Client: The target is a Nif11 family protein from an unclassified Sphingomonas.

Target sequence: MSLANALRFLEQLERDSVLRSELAQLAGTTDLSRVAGFASDHGFPCVAPELRQAWRKRRMLQAAVEHAARIQANKPIA

Starting nanobody, numbered sequentially: QVQLVESGGGLVQAGGSLRLSCAASGSLPIIFESGWYRQAPGKQRELVAAIDDEGSLTYADSVKGRFTLSRDNAKNTVYLQMNSLKPEDTAVYYCNVETLRPYWGQGTQVTVSS

Here is the predicted structure of the unmutated complex.
């Protein structure tokens, strides 16, 4: 179990549409323990707190990139 | 892809109530946080209410005690019950769902007349 595995899982989900679809069939839930179980079954052993922490790290980076792009498109958010 | 379907906005007199709904069309693989933001003309978008994956709620100070955010996990739907509405609540309200990336609704106008 590790934060690194959680980060790799989220990264894989971003570029693997089949994996995203399989995860979605678990009935799109806010229960991160079920998501961590799915990740662990797919070679990314982690626990729910690690997924949450990994998401926070990735979201901060993604928000910075999207903000820069939105400034250029003259839209503040959304 | 996923689209957020918003409903419940409109025109209401001060002191009145509205209930906003936001449902995802399609499957969302992971939901970390859901909520509502609003933007009045000439102002920055501000958080109104959010609920995270553990059920922890956050409200803007200006709406505490008047607005209630709830979530139906079985339907992947969030609701914003807005009571005791004031003209200052007039804004476009945007649903936000945080997954691997942020998703935003198209916005629904809420107008509170005095």
């Amino acid at each position: 179990m590790s934060l690194a595995n959680a980060l790799r899982f989220l990264e894989q989900l971003e570029r693997d549409s089949v994996l995203r679809s399989e995860l979605a069939q678990l009935a799109g839930t806010t229960d991160l323990s079920r998501v961590a179980g799915f990740a662990s079954d797919h070679g990314f052993p982690c626990v729910a707190p690690e997924l949450r922490q990994a998401w926070r790290k990735r979201r901060m980076l993604q928000a910075a990139v999207e903000h820069a792009a939105r400034i250029q498109a003259n839209k503040p958010i959304a | 892809q996923v689209q957020l379907v918003e409903s419940g906005g409109g025109l209401v007199q001060a002191g009145g109530s509205l209930r906003l709904s936001c449902a995802a069309s399609g499957s969302l693989p992971i939901i970390f946080e859901s909520g509502w933001y609003r933007q009045a003309p000439g102002k920055q978008r501000e958080l109104v209410a959010a609920i995270d994956d553990e059920g922890s709620l956050t409200y803007a100070d200006s709406v505490k005690g008047r607005f209630t955010l709830s979530r139906d996990n079985a339907k992947n739907t969030v609701y914003l019950q807005m009571n005791s509405l004031k003209p200052e609540d007039t804004a476009v309200y945007y649903c936000n769902v945080e997954t691997l990336r942020p998703y935003w609704g198209q916005g629904t106008q809420v107008t509170v007349s005095s």

Consultant: All structures and binding outcomes here are computed predictions, not measurements.

Client: The first trial changes CDR1 Ile30 to Met and Phe32 to Trp. What happens?

Consultant: Ile30 touches the target's Leu23 and Val35, and Phe32 its Leu32 and Trp55. The variant is predicted to bind worse, with no reliable placement. These hydrophobic contacts may depend on shape as well as chemistry.

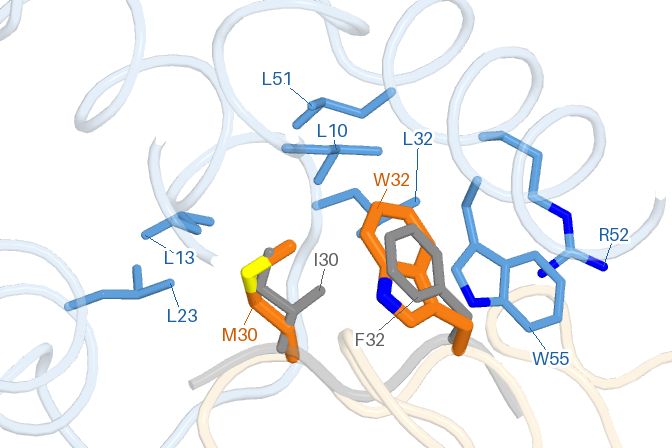
Ile30 to Met and Phe32 to Trp near target Leu23, Leu32 and Trp55, with old side chains gray, new ones orange and target residues blue. Each close-up shows one of several predicted models, with close polar atoms joined by dashes; the text counts only contacts that most of the models share.

Client: What about Leu100 to Ile and Pro102 to Phe, in CDR3?

Consultant: Leu100 meets target Leu13, while Pro102 has no lasting contact. The modelled interaction gets weaker. The pose is uncertain, so contacts cannot explain why.

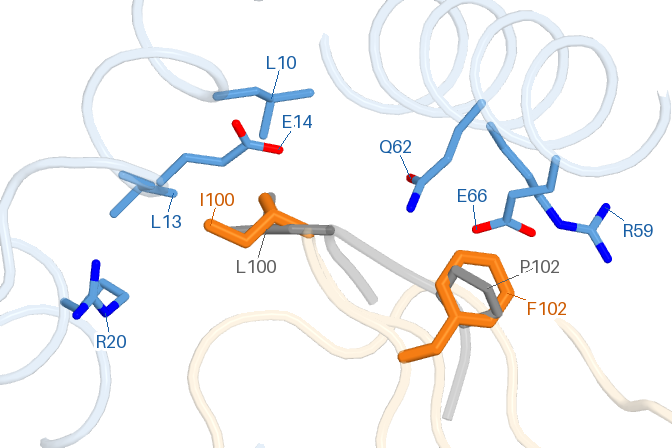
Leu100 to Ile and Pro102 to Phe, with target Leu13 and Arg59.

Client: And CDR1 Pro29 to Ala with Leu100 to Val?

Consultant: They rest against target Leu23 and Leu13, respectively. This pair is predicted to bind better and becomes the parent. Both contacts survive, and binder Ile31 gains a backbone-to-backbone hydrogen bond with target Thr29. Smaller residues, or removing proline's constraint, may let CDR1 settle.

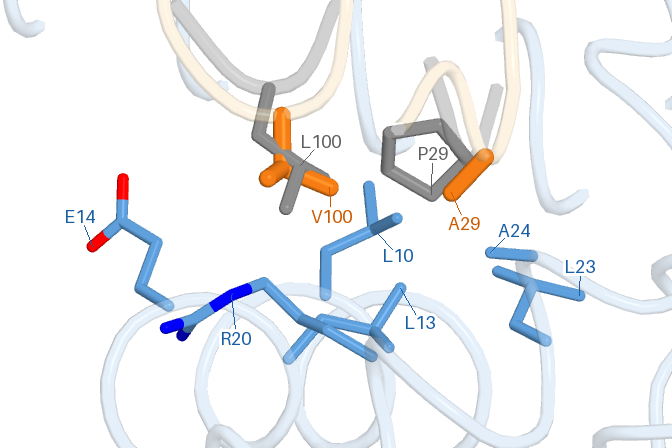
Pro29 to Ala and Leu100 to Val, with target Leu13 and Leu23.

Client: How do Ala29 to Arg and CDR2 Asp53 to Ser fare?

Consultant: Ala29 contacts target Leu23; Asp53 touches target Thr30 and Leu32 and forms a salt bridge with Arg52. Predicted binding is worse, without a dependable pose. A long, charged arginine may suit the leucine poorly.

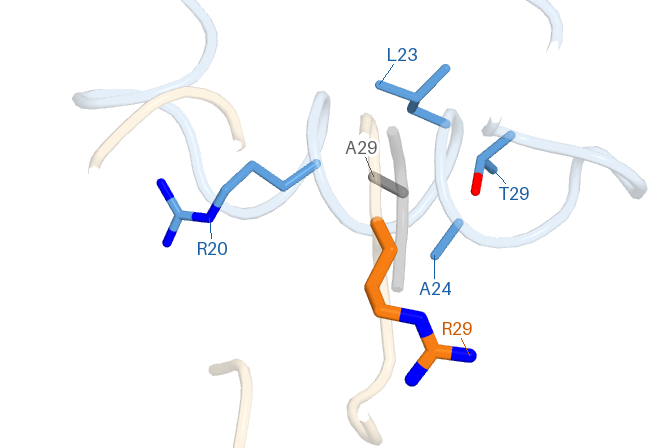
Ala29 to Arg, with target Arg20 and Leu23.

Client: Suppose CDR1 Glu33 goes to Met and CDR3 Thr99 to Trp?

Consultant: Glu33 touches target Trp55 and pairs with Arg59; Thr99 has a backbone hydrogen bond to Trp55. The modelled interaction weakens. Both keep their Trp55 contacts, Trp99 reaches target Leu13 and Arg20, and binder Glu98 takes over the salt bridge. But Ile31 and Asp53 lose their hold on the target's Thr29–Thr30 loop, suggesting that the added bulk shifts the nanobody.

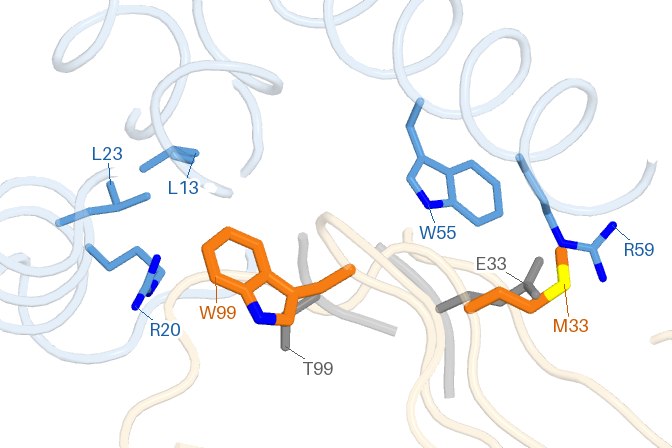
Thr99 to Trp and Glu33 to Met, with target Leu13, Trp55 and Arg59.

Client: What of Phe32 to Trp with CDR2 Asp52 to Gly?

Consultant: In this parent, Phe32 contacts target Leu10, Leu32 and Trp55, and Asp52 pairs with target Arg56. Binding is predicted to be worse, and no clear pose emerges. Crowding at 32 or a floppier CDR2 could be responsible.

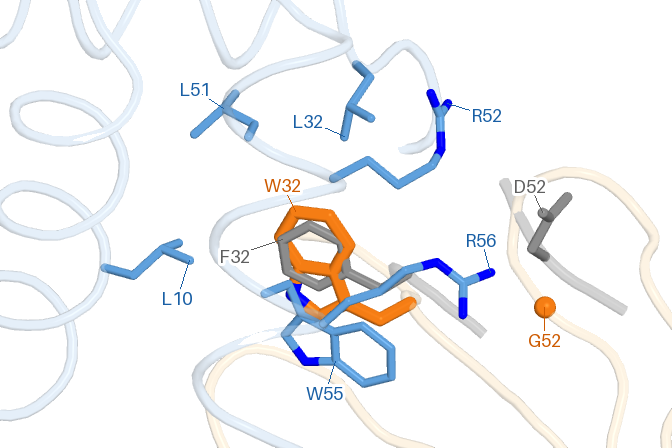
Phe32 to Trp and Asp52 to Gly, with target Trp55 and Arg56.

Client: Take Ile30 to Asn and CDR3 Glu98 to Arg.

Consultant: Ile30 lies against target Leu23 and Val35, Glu98 against Trp55. The modelled interaction gets far weaker, with no trustworthy placement. Plausibly, a polar amide suits the hydrophobic patch badly, and target Arg59 repels the new arginine.

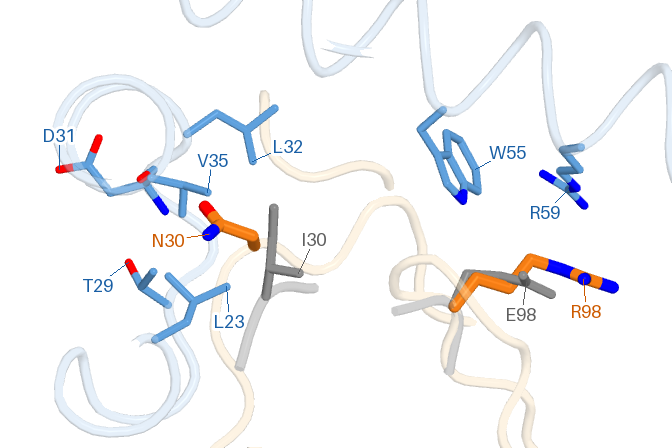
Ile30 to Asn and Glu98 to Arg, overlaid on the parent's pose, with target Leu23, Val35 and Arg59.

Client: And Phe32 to Leu with Asp53 to Ser?

Consultant: Phe32 sits among target Leu10, Leu32 and Trp55, and Asp53 pairs with Arg52. This variant is predicted to bind far worse and cannot be placed reliably. Leucine may not fill the ring's space, though serine could contribute.

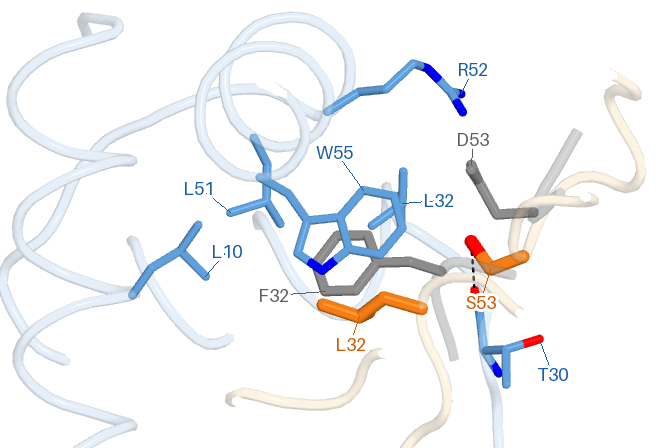
Phe32 to Leu and Asp53 to Ser, with target Leu32, Arg52 and Trp55.

Client: What about Phe32 to Trp with Asp53 to Gln?

Consultant: The same hydrophobic contacts and salt bridge are involved. The modelled interaction is weaker. Trp32 touches target Leu32, Leu51 and Trp55 but not Leu10, and Gln53 keeps only Leu32. Binder Val100 reaches target Arg20, while Thr99 loses its hydrogen bond, so the larger ring may displace CDR3.

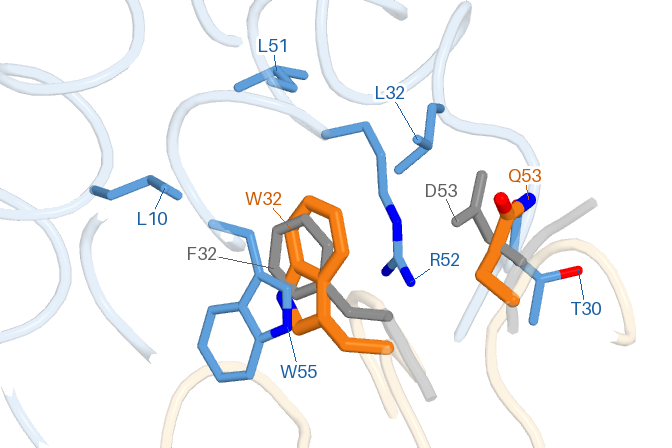
Phe32 to Trp and Asp53 to Gln, with target Leu32, Leu51 and Trp55.

Client: How about Asp53 to Ala and CDR3 Arg101 to His?

Consultant: Asp53 meets target Thr30, Leu32 and Arg52; Arg101 has no consistent partner. The variant is predicted to bind better, making it the parent. Ala53 retains Thr30 and Leu32, so that salt bridge appears dispensable. His101 touches target Glu14 and Arg20 and hydrogen-bonds to Glu14's backbone, possibly adding an anchor.

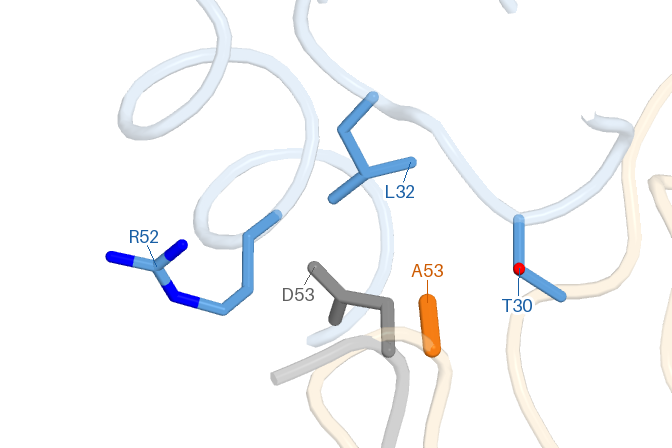
Asp53 to Ala, with target Thr30, Leu32 and Arg52.

Client: Then Phe32 to Ile and Ala53 to Phe?

Consultant: Both touch target Leu32, with Phe32 also on Leu10 and Trp55, and Ala53 on Thr30. Predicted binding is much worse, and the pose is unresolved. Perhaps this removes a ring where one fits and adds one where room is short.

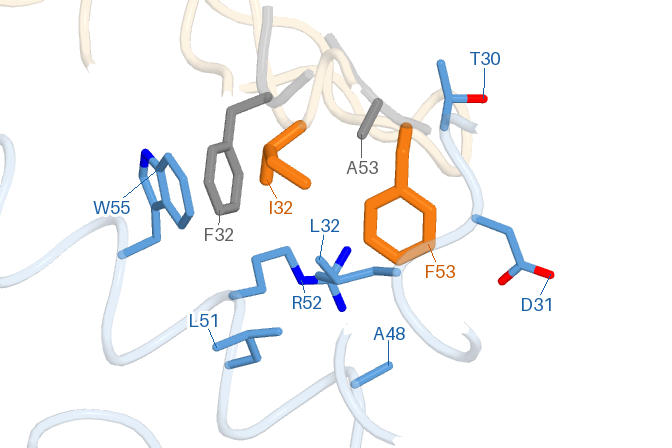
Phe32 to Ile and Ala53 to Phe, with target Thr30, Leu32 and Trp55.

Client: What do Ile30 to Val and Asp52 to Thr do?

Consultant: Ile30 contacts target Leu23, Leu32 and Val35, and Asp52 pairs with Arg56. The modelled interaction gets far stronger, and both mutations carry forward. Val30 keeps Leu23 and Val35, while Thr52 only grazes target Arg52. Binder Glu54 loses some contact with that arginine, but Phe32 gains a backbone hydrogen bond to it. CDR1 may seat better, though neither mutation can be credited alone.

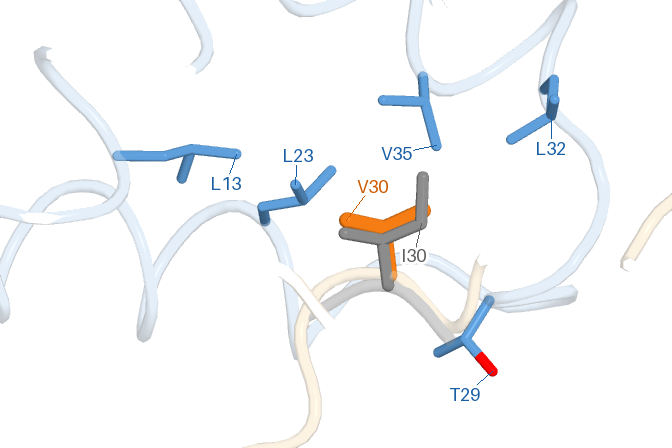
Ile30 to Val, with target Leu23, Leu32 and Val35.

Client: And Val30 to Ile with CDR1 Ile31 to Ala?

Consultant: Val30 touches target Leu23 and Val35; Ile31 covers Thr30 and bonds to Thr29. The pair is predicted to bind worse. Ile30 trades Leu23 for Leu32, and Ala31 keeps the backbone bond but loses Thr30, suggesting that side-chain contact matters too.

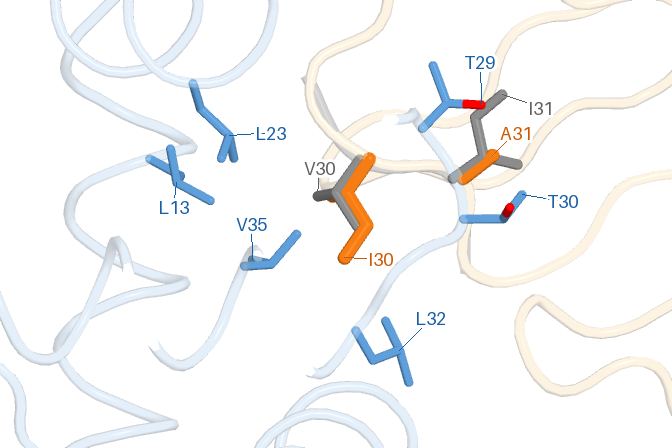
Val30 to Ile and Ile31 to Ala, with target Leu23, Thr29 and Thr30.

Client: What about CDR1 Ser27 to Trp and His101 to Asp?

Consultant: Ser27 brushes target Arg20, Ser21 and Ala24, and His101 holds Glu14. The modelled interaction weakens greatly, leaving no credible pose. Glu14 may repel aspartate, and tryptophan may crowd the target helix.

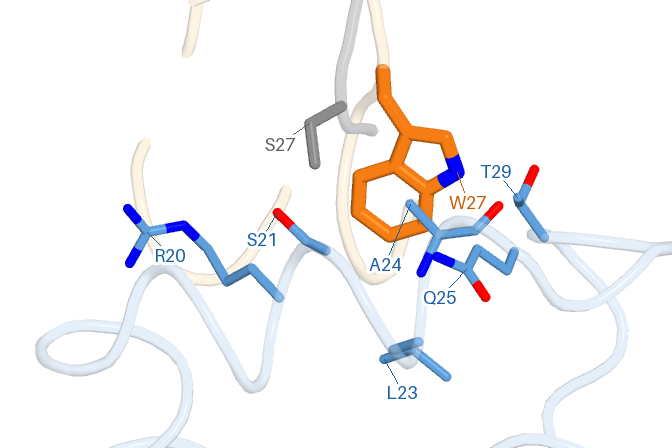
Ser27 to Trp, overlaid on the parent's pose, with target Arg20, Ser21 and Ala24.

Client: Suppose Ala29 goes to Phe and Glu33 to Trp?

Consultant: Ala29 meets target Arg20 and Leu23, and Glu33 meets Trp55. This is predicted to bind far worse. Those contacts persist and Phe29 adds target Ala24, yet Phe32's hydrogen bond to Arg52 disappears. The rings may push CDR1 out of position.

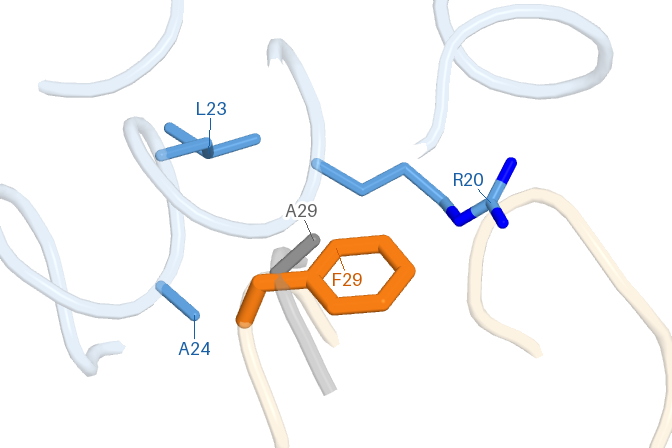
Ala29 to Phe, with target Arg20, Leu23 and Ala24.

Client: How do Thr99 to Ser and His101 to Tyr compare?

Consultant: Thr99 hydrogen-bonds to target Trp55, His101 to Glu14. Predicted binding is about the same, so the parent stays. Ser99 only skims Trp55, and Val30 loses target Leu23. Tyr101 reproduces histidine's contacts, so either ring seems to serve.

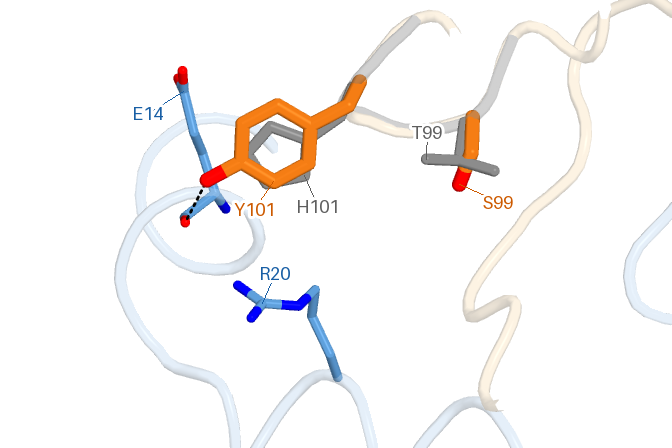
His101 to Tyr and Thr99 to Ser, with target Glu14 and Arg20.

Client: And Ile31 to Leu with Phe32 to Tyr?

Consultant: Ile31 holds the target's Thr29–Thr30 loop; Phe32 sits among its Leu10, Leu32, Leu51 and Trp55. The modelled interaction gets far weaker, with placement uncertain. Burying a hydroxyl there may be costly, as may altered branching at 31.

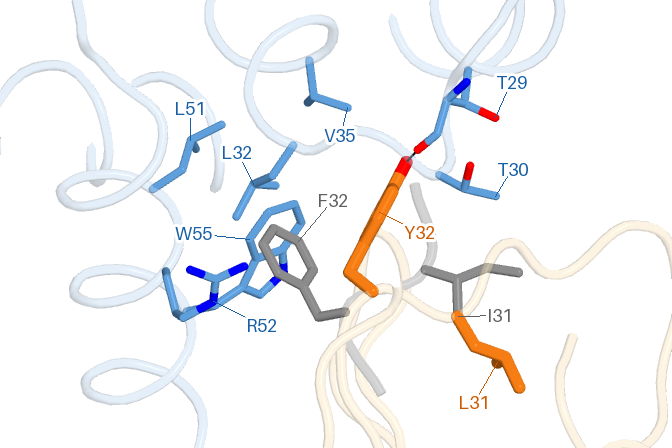
Phe32 to Tyr and Ile31 to Leu, with target Thr30, Leu51 and Trp55.

Client: What about Ile31 to Gln and CDR2 Glu54 to Tyr?

Consultant: Ile31 covers target Thr30, and Glu54 forms a salt bridge with Arg52. The variant is predicted to bind much worse and has no settled pose. Losing either the hydrophobic cover or the charge pair could explain it.

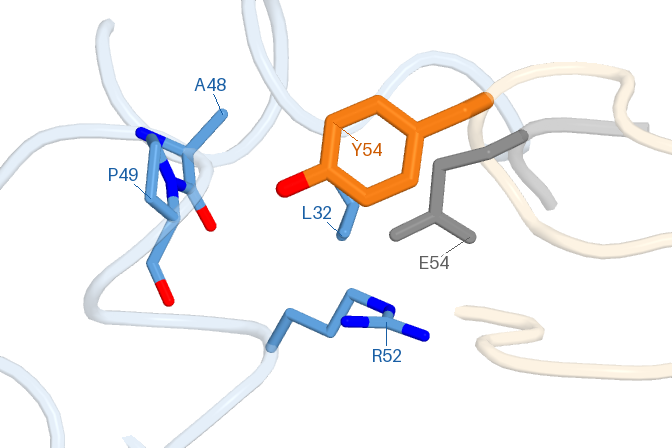
Glu54 to Tyr, with target Pro49 and Arg52.

Client: Which design is best overall?

Consultant: The parent carrying Ala29, Val30, Thr52, Ala53, Val100 and His101. It is predicted to bind far better than the start, with a confidently modelled interface.

Final sequence: QVQLVESGGGLVQAGGSLRLSCAASGSLAVIFESGWYRQAPGKQRELVAAITAEGSLTYADSVKGRFTLSRDNAKNTVYLQMNSLKPEDTAVYYCNVETVHPYWGQGTQVTVSS

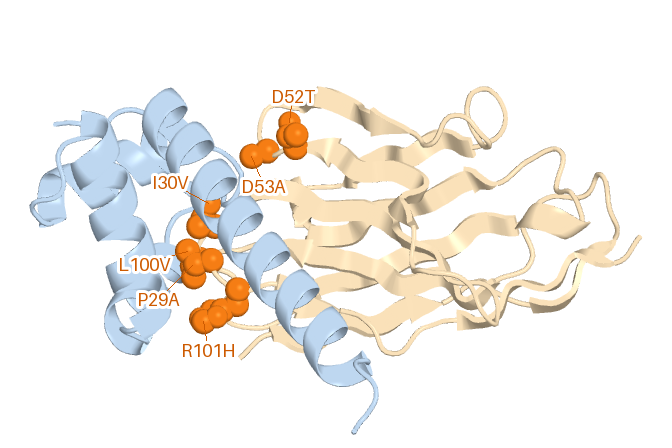
The final complex, with the target pale blue, the binder pale orange and changed side chains as orange spheres.

Client: What does this target want from a binder?

Consultant: The mutations came in pairs, so single-position preferences are inferred. The predictions favor a hydrophobic CDR1: Phe32 among target Leu10, Leu32, Leu51 and Trp55, Ile31 on the Thr29–Thr30 loop, and compact Ala29 and Val30 against Leu23. They also favor small Ala53 by target Leu32, threonine at 52, Val100 by target Leu13, and histidine or tyrosine at 101 facing Glu14. Acidic Glu54 and Glu98 complement target Arg52 and Arg59.

They disfavor replacing Phe32 or Ile31, adding bulk at 29, 33, 53 or 99, making 30 polar, and placing like charges opposite target Arg59 or Glu14. Close fit and backbone hydrogen bonds appear to count for more than larger side chains.